Researcher: How does a small helical protein grip a surface where greasy and aromatic side chains lie among charges of both signs? The target is a BLUF domain-containing protein from Acetobacteraceae, and the design is a 64-residue minibinder.

Target: MRKAPLCRLVYVSRSALSGSAAENEREVMQILNASRRNNTRDGITGALLFSEDCFAQVLEGSRAAVEKVFERIQIDERHRGTVVLACDPAPAREFGEWAMAYVGREAAREAHYAQFTRENRAAIASQEVLGLLRGAIARTSAA

Starting binder: SRESERRLAELQAEINREIREAYEAALEESEELGLTEEEFYRLYGEAVEEIDRKYAASIEEVLR

In silico complex, binder last:
């Protein structure tokens, strides 16, 4: 398989879901299903985190594909206040085995929007988000 | 509820594992057949859609 140049984008946003816990989780599952379909079509891999008050996500793929998906993400009304924590060239995929891995409240209980959006902390917040995603994925491998 | 969250997390862990396995299988086939990037992602995407369908009822049951 030939490799294209990769971009890795990490963002956080504040959840705008306002239903019951079950309704909100259903909405998140619909987001995941759509993301998995669209991302595999567009050659994007990554992981999505949902806590009570925030979404965070890593997207890996060609710059054009990542930009296209992120434009759609920015206008989605189920969240607001989207902040890009990192958008850098990447030498290799870190989440390449995942159309979109999911990290929910059980593993992301302490993830809060305010922590990730403090002034002058984007690089640190990006690594904190990536650390949470890496840890959850390692647990699902359970080897 | 906490129980629902735990059960959902377990289902998503299973889904995540199956998606990883589907990726590895598609990559192996791509190397054997010399698939283009477009052909690879079509093959991988079909497998992911099947996994999502496989787990749809289980997720709905947990959320009920």

Modeller: It has to cover the nonpolar patches without leaving buried polar groups unpartnered. Every structure and effect on binding here is a computed prediction, not a measurement. Each step compares one binder mutation with the parent, the best design so far.

Researcher: Is R17P, in helix 1, likely to reinforce the interaction?

Modeller: The starting binder has no reliable placement on the target, so its contacts are unknown. The interaction is likely undermined. Proline lacks the amide hydrogen a helix needs, which may be why.

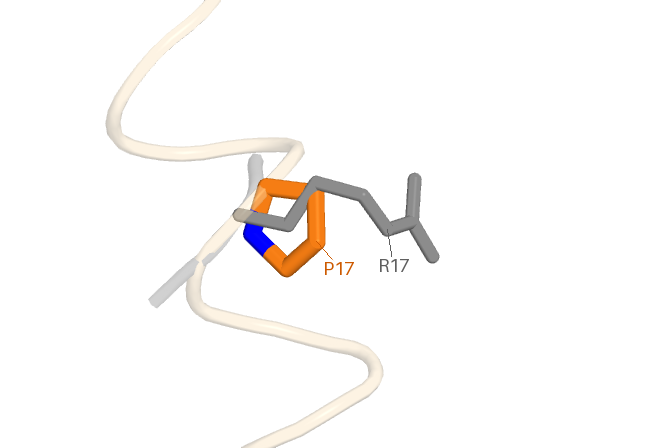
R17P, with the parent overlaid on the new pose, the old side chain gray and the new orange; target residues, otherwise blue, are too distant to appear. Each close-up shows one of several predicted models, with close polar atoms joined by dashes; only those that persist from model to model count as bonds in the text.

Researcher: Does I19V, in the same helix, make a weaker binder?

Modeller: No, predicted binding is essentially unchanged. Valine is a similar branched hydrophobe, one carbon smaller, and the placement stays uncertain.

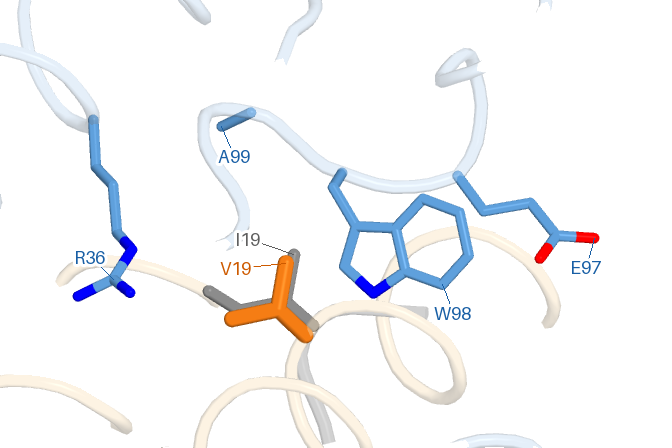
I19V with target R36, E97, W98 and A99.

Researcher: With V48Q in helix 2, would the complex be more or less stable?

Modeller: Less stable, by prediction. A polar amide may suit this spot poorly, though there is no dependable pose to confirm that.

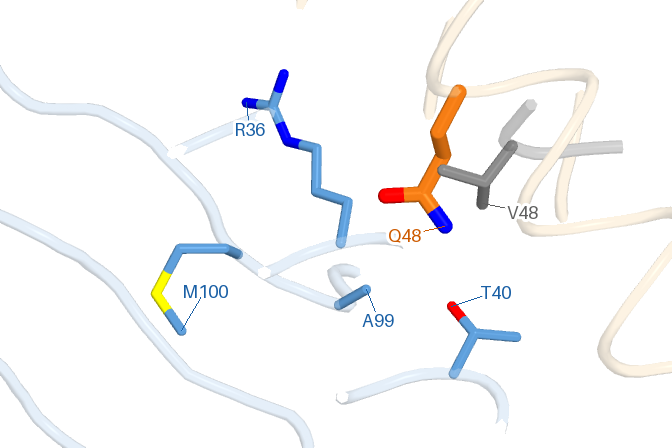
V48Q with target R36, T40, A99 and M100.

Researcher: What does E37W, in helix 2, do to the interaction?

Modeller: It is predicted to loosen it. An acid becomes a bulky aromatic, but with the docking unresolved, the cause is unclear.

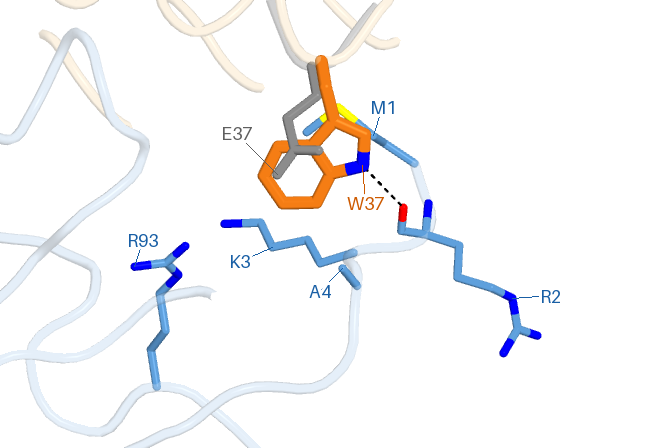
E37W with target M1 through A4 and R93.

Researcher: Is R20D, in helix 1, an improvement over the parent?

Modeller: No, a predicted step backward, still without a settled pose. Either the charge reversal or aspartate's low helix propensity could be responsible.

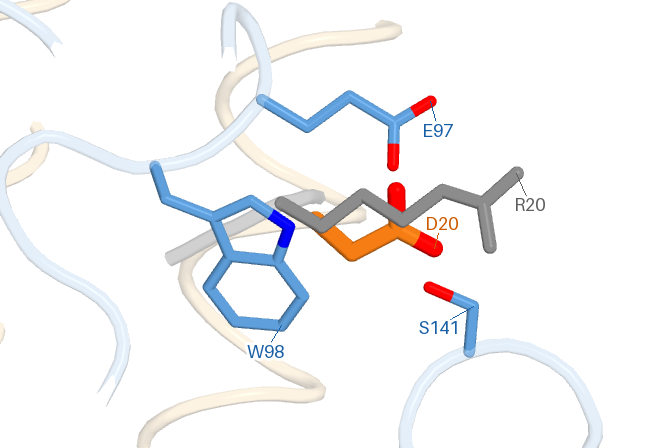
R20D with target E97, W98 and S141.

Researcher: Is E60Y, late in helix 2, likely to reinforce the interaction?

Modeller: No, trading this acid for an aromatic ring is expected to undermine it. No trustworthy contacts explain why.

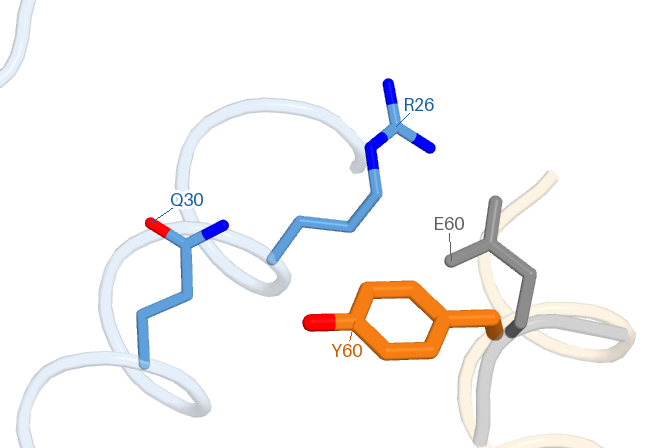
E60Y with target R26 and Q30.

Researcher: Does E5D, early in helix 1, weaken the binder?

Modeller: No, it is predicted to bind more strongly, and becomes the parent. The binder now has a credible pose, with D5 forming a salt bridge to target R105. The shorter acid may hold its charge in a better position.

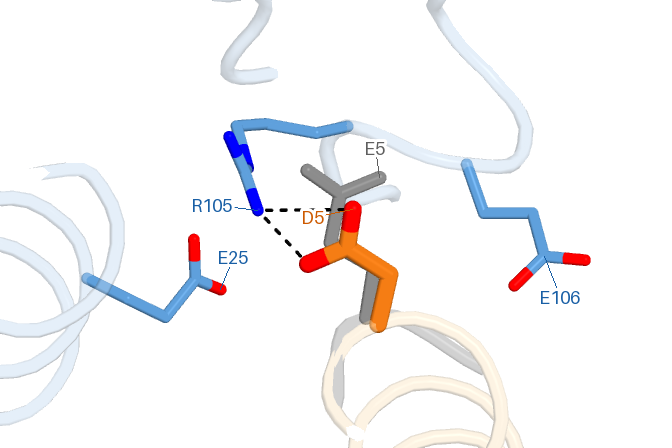
E5D with target E25, R105 and E106.

Researcher: Would Q12K, in helix 1, make the complex more or less stable?

Modeller: Q12 rests against target M29 and Y102. With lysine, the modelled complex is far less stable, and the placement becomes unreliable. A long cationic side chain probably suits that largely nonpolar patch badly.

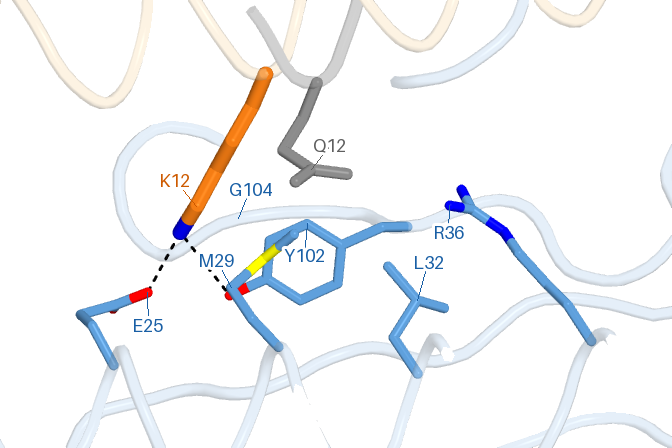
Q12K with target E25, M29, R36 and Y102.

Researcher: What does I51V, in helix 2, do?

Modeller: I51 makes no consistent contact with the target. The mutation greatly tightens the predicted interaction and is kept. V51 has no lasting contact either, so contacts don't explain the gain; altered packing between the binder's helices is one possibility.

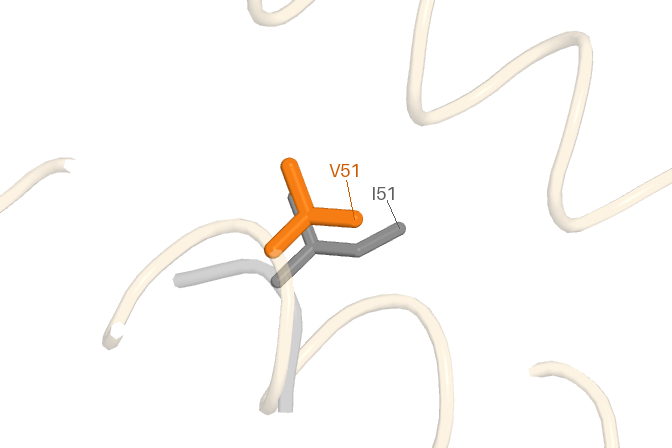
I51V, with no target residue near enough to draw.

Researcher: Does N16D, in helix 1, improve on this parent?

Modeller: N16 hydrogen-bonds through its backbone to target W98, lies against A101 and hydrogen-bonds to the backbone of Y102. The mutation is a large predicted setback. D16 touches target W98 and pairs with R36. Binder Y41 and V48 gain contacts, but A9 loses target E106, and A13 and R17 lose target T140. Aspartate's side chain cannot donate a hydrogen bond, which plausibly unseats the helix.

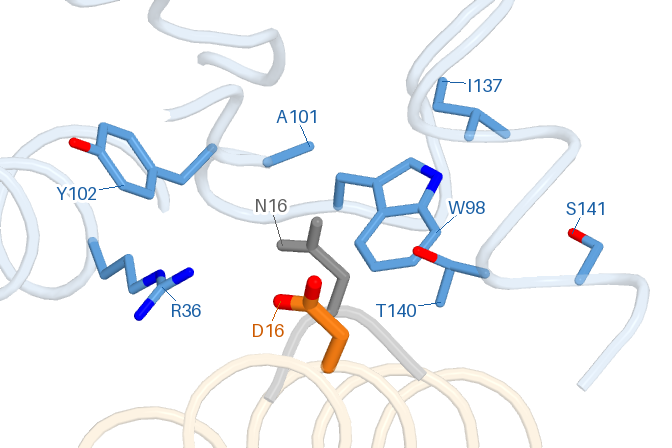
N16D with target R36, W98, A101, Y102 and T140.

Researcher: Is L63Y, at the end of helix 2, likely to reinforce binding?

Modeller: L63 nestles against target A22, E25 and R26, with its backbone hydrogen-bonded to R26. Predicted binding is severely undermined. Y63 retains only A22, and binder I59 loses target M29. The ring seems too bulky to sit where leucine does.

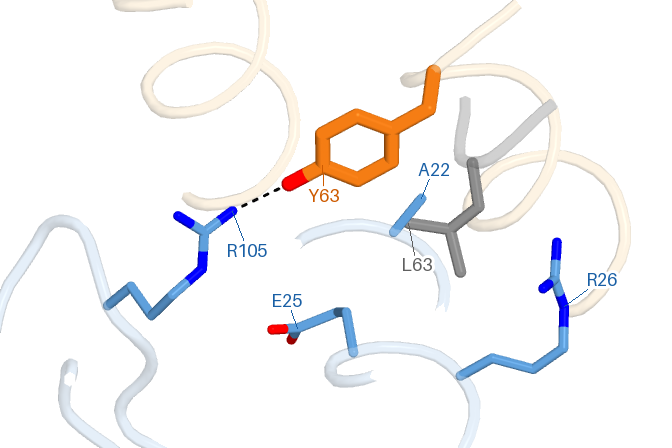
L63Y with target A22, E25, R26 and R105.

Researcher: Does Q12N, shortening the amide that touches target M29 and Y102, make a weaker binder?

Modeller: No, a stronger one by prediction, and it is carried forward. N12 keeps Y102 and lets go of M29. A compact neutral group may let the helix seat more comfortably.

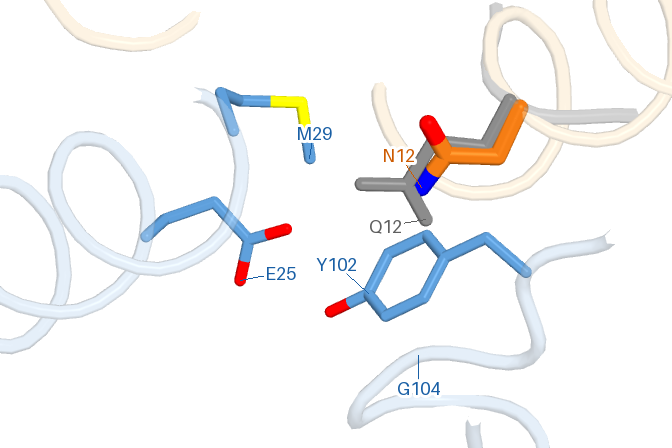
Q12N with target E25, M29, Y102 and G104.

Researcher: On this new parent, would N16D give a more or less stable complex?

Modeller: N16 still engages target W98, A101 and Y102, and the computed complex is far less stable with aspartate. D16 again meets target W98 and R36, and the binder shifts. Its N12, R20 and Y23 find new contacts, but D5 loses the bridge to target R105. The new salt bridge to R36 apparently cannot replace what the amide provides.

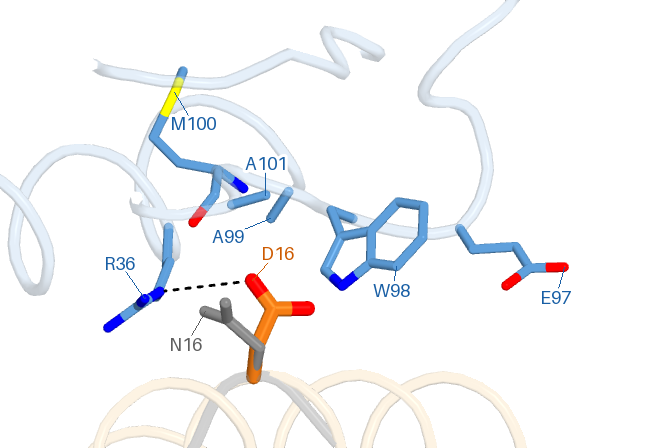
N16D, with the parent overlaid on the new pose, beside target R36 and E97 through A101.

Researcher: What does R2N, at the start of helix 1, do?

Modeller: R2 sits near target R109, positive beside positive. The predicted interaction holds about level, so the parent stays. N2 has no persistent partner, while binder D52 gains contact with target N33. The repulsion probably costs little at an exposed helix end.

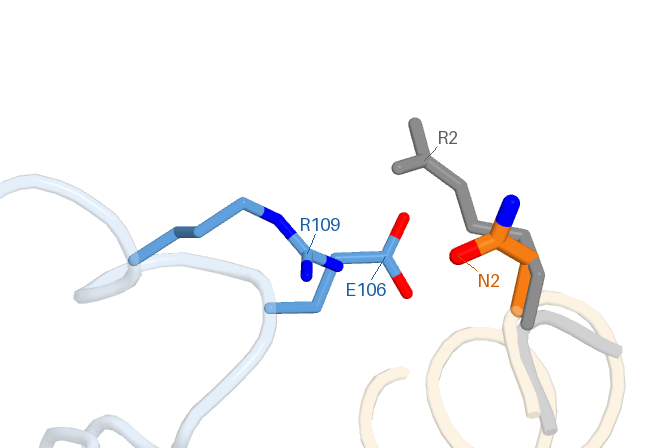
R2N with target E106 and R109.

Researcher: Is D52E, in helix 2, an improvement?

Modeller: D52 forms a salt bridge with target R36. Glutamate is predicted to be a large step backward. E52 keeps the bridge and presses against target N33 and R36, and binder Y23 reaches target G96. The extra length may crowd the site, but the contacts alone don't explain the loss.

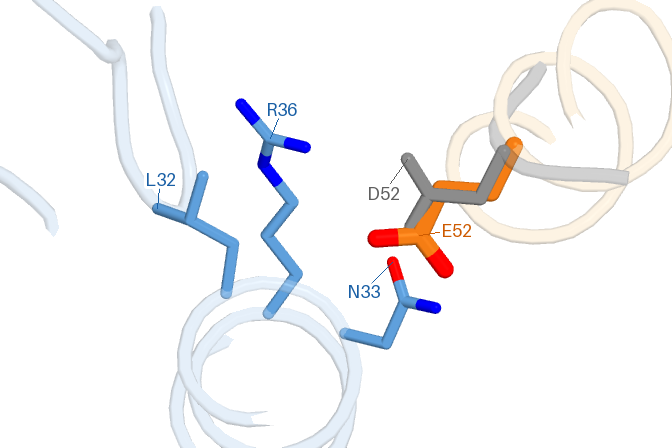
D52E with target L32, N33 and R36.

Researcher: Is N16V, replacing the amide beside target W98, A101 and Y102, likely to reinforce the interaction?

Modeller: No, it is expected to undermine it. The binder docks differently, with V16 against target E67 and F70. Like aspartate, valine has no side-chain hydrogen-bond donor, suggesting that the parent's pose depends on one.

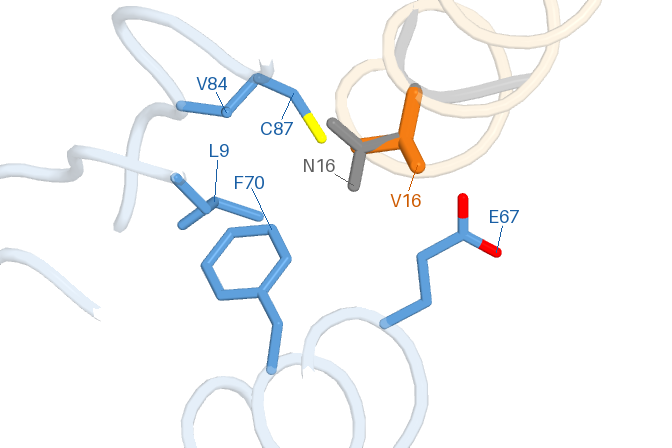
N16V, with the parent overlaid on the new pose, beside target L9, E67, F70 and V84.

Researcher: Does N12M weaken the binder?

Modeller: N12 touches target Y102, and yes, modelled binding is weaker with methionine. M12 reaches target M29 as well as Y102. Binder Y23 and Y41 gain contacts, while L63 loses target A22. Glutamine, lysine and methionine are all longer than asparagine, so length looks like a liability here.

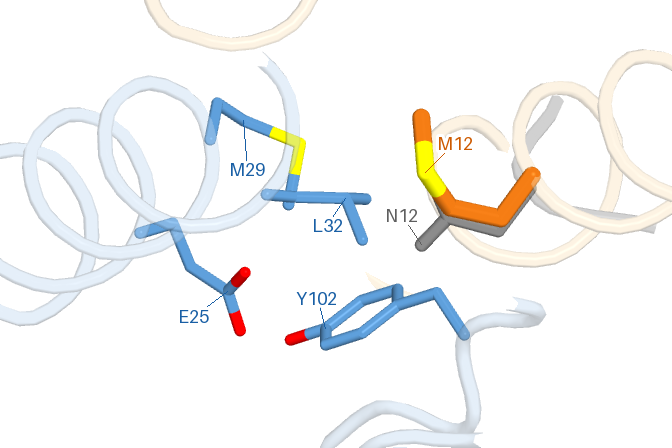
N12M with target E25, M29, L32 and Y102.

Researcher: Would D5N leave the complex more or less stable?

Modeller: D5 pairs with target R105 but also lies near the target's acidic E106. The predicted complex is less stable. N5 touches E106 and the bridge is gone, suggesting that the attraction outweighs the repulsion.

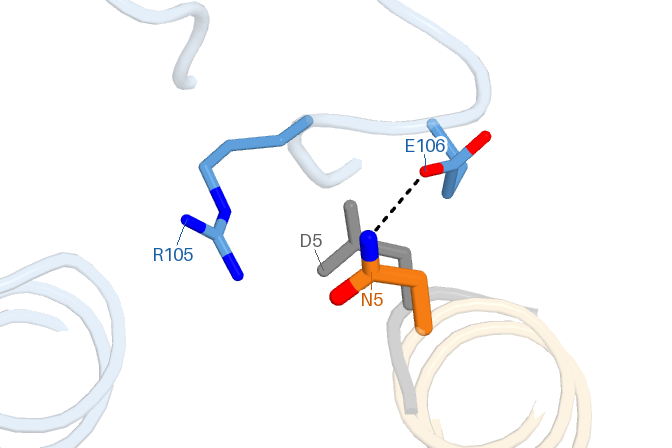
D5N with target R105 and E106.

Researcher: Which design comes out best?

Modeller: The one carrying E5D, I51V and Q12N. It is predicted to bind far better than the start, through a confidently modelled interface.

Final binder: SRESDRRLAELNAEINREIREAYEAALEESEELGLTEEEFYRLYGEAVEEVDRKYAASIEEVLR

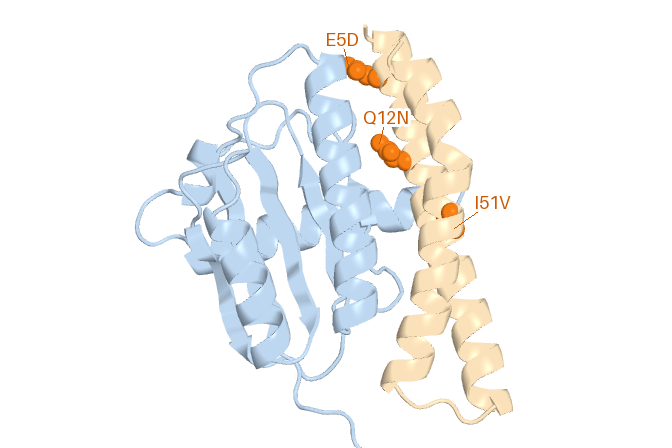
The final complex, with the target pale blue, the binder pale orange and the side chains of binder D5, N12 and V51 as orange spheres.

Researcher: What does this target want from a binder?

Modeller: On helix 1, the predictions favor short polar side chains: aspartate at 5 for target R105, asparagine at 12 against Y102, and asparagine at 16 to hydrogen-bond with the target's backbone there. On helix 2, they favor aspartate at 52 for target R36, leucine at 63 against A22, E25 and R26, and valine at 51, which seems to act indirectly.

The modelled interface also has binder I19 and R20 against target W98, V48 against target R36, and I59 against target M29. Binder Y44 hydrogen-bonds to the backbone of target E97 and A99, and binder E60 pairs with target R26. The preferences at these positions are less well established.

The predictions disfavor longer side chains at 5, 12 and 52, losing the charge at 5 or the amide at 16, tyrosine at 63, and proline within helix 1. Added contacts often accompany weaker predicted binding, so close fit appears to matter more here than extra reach.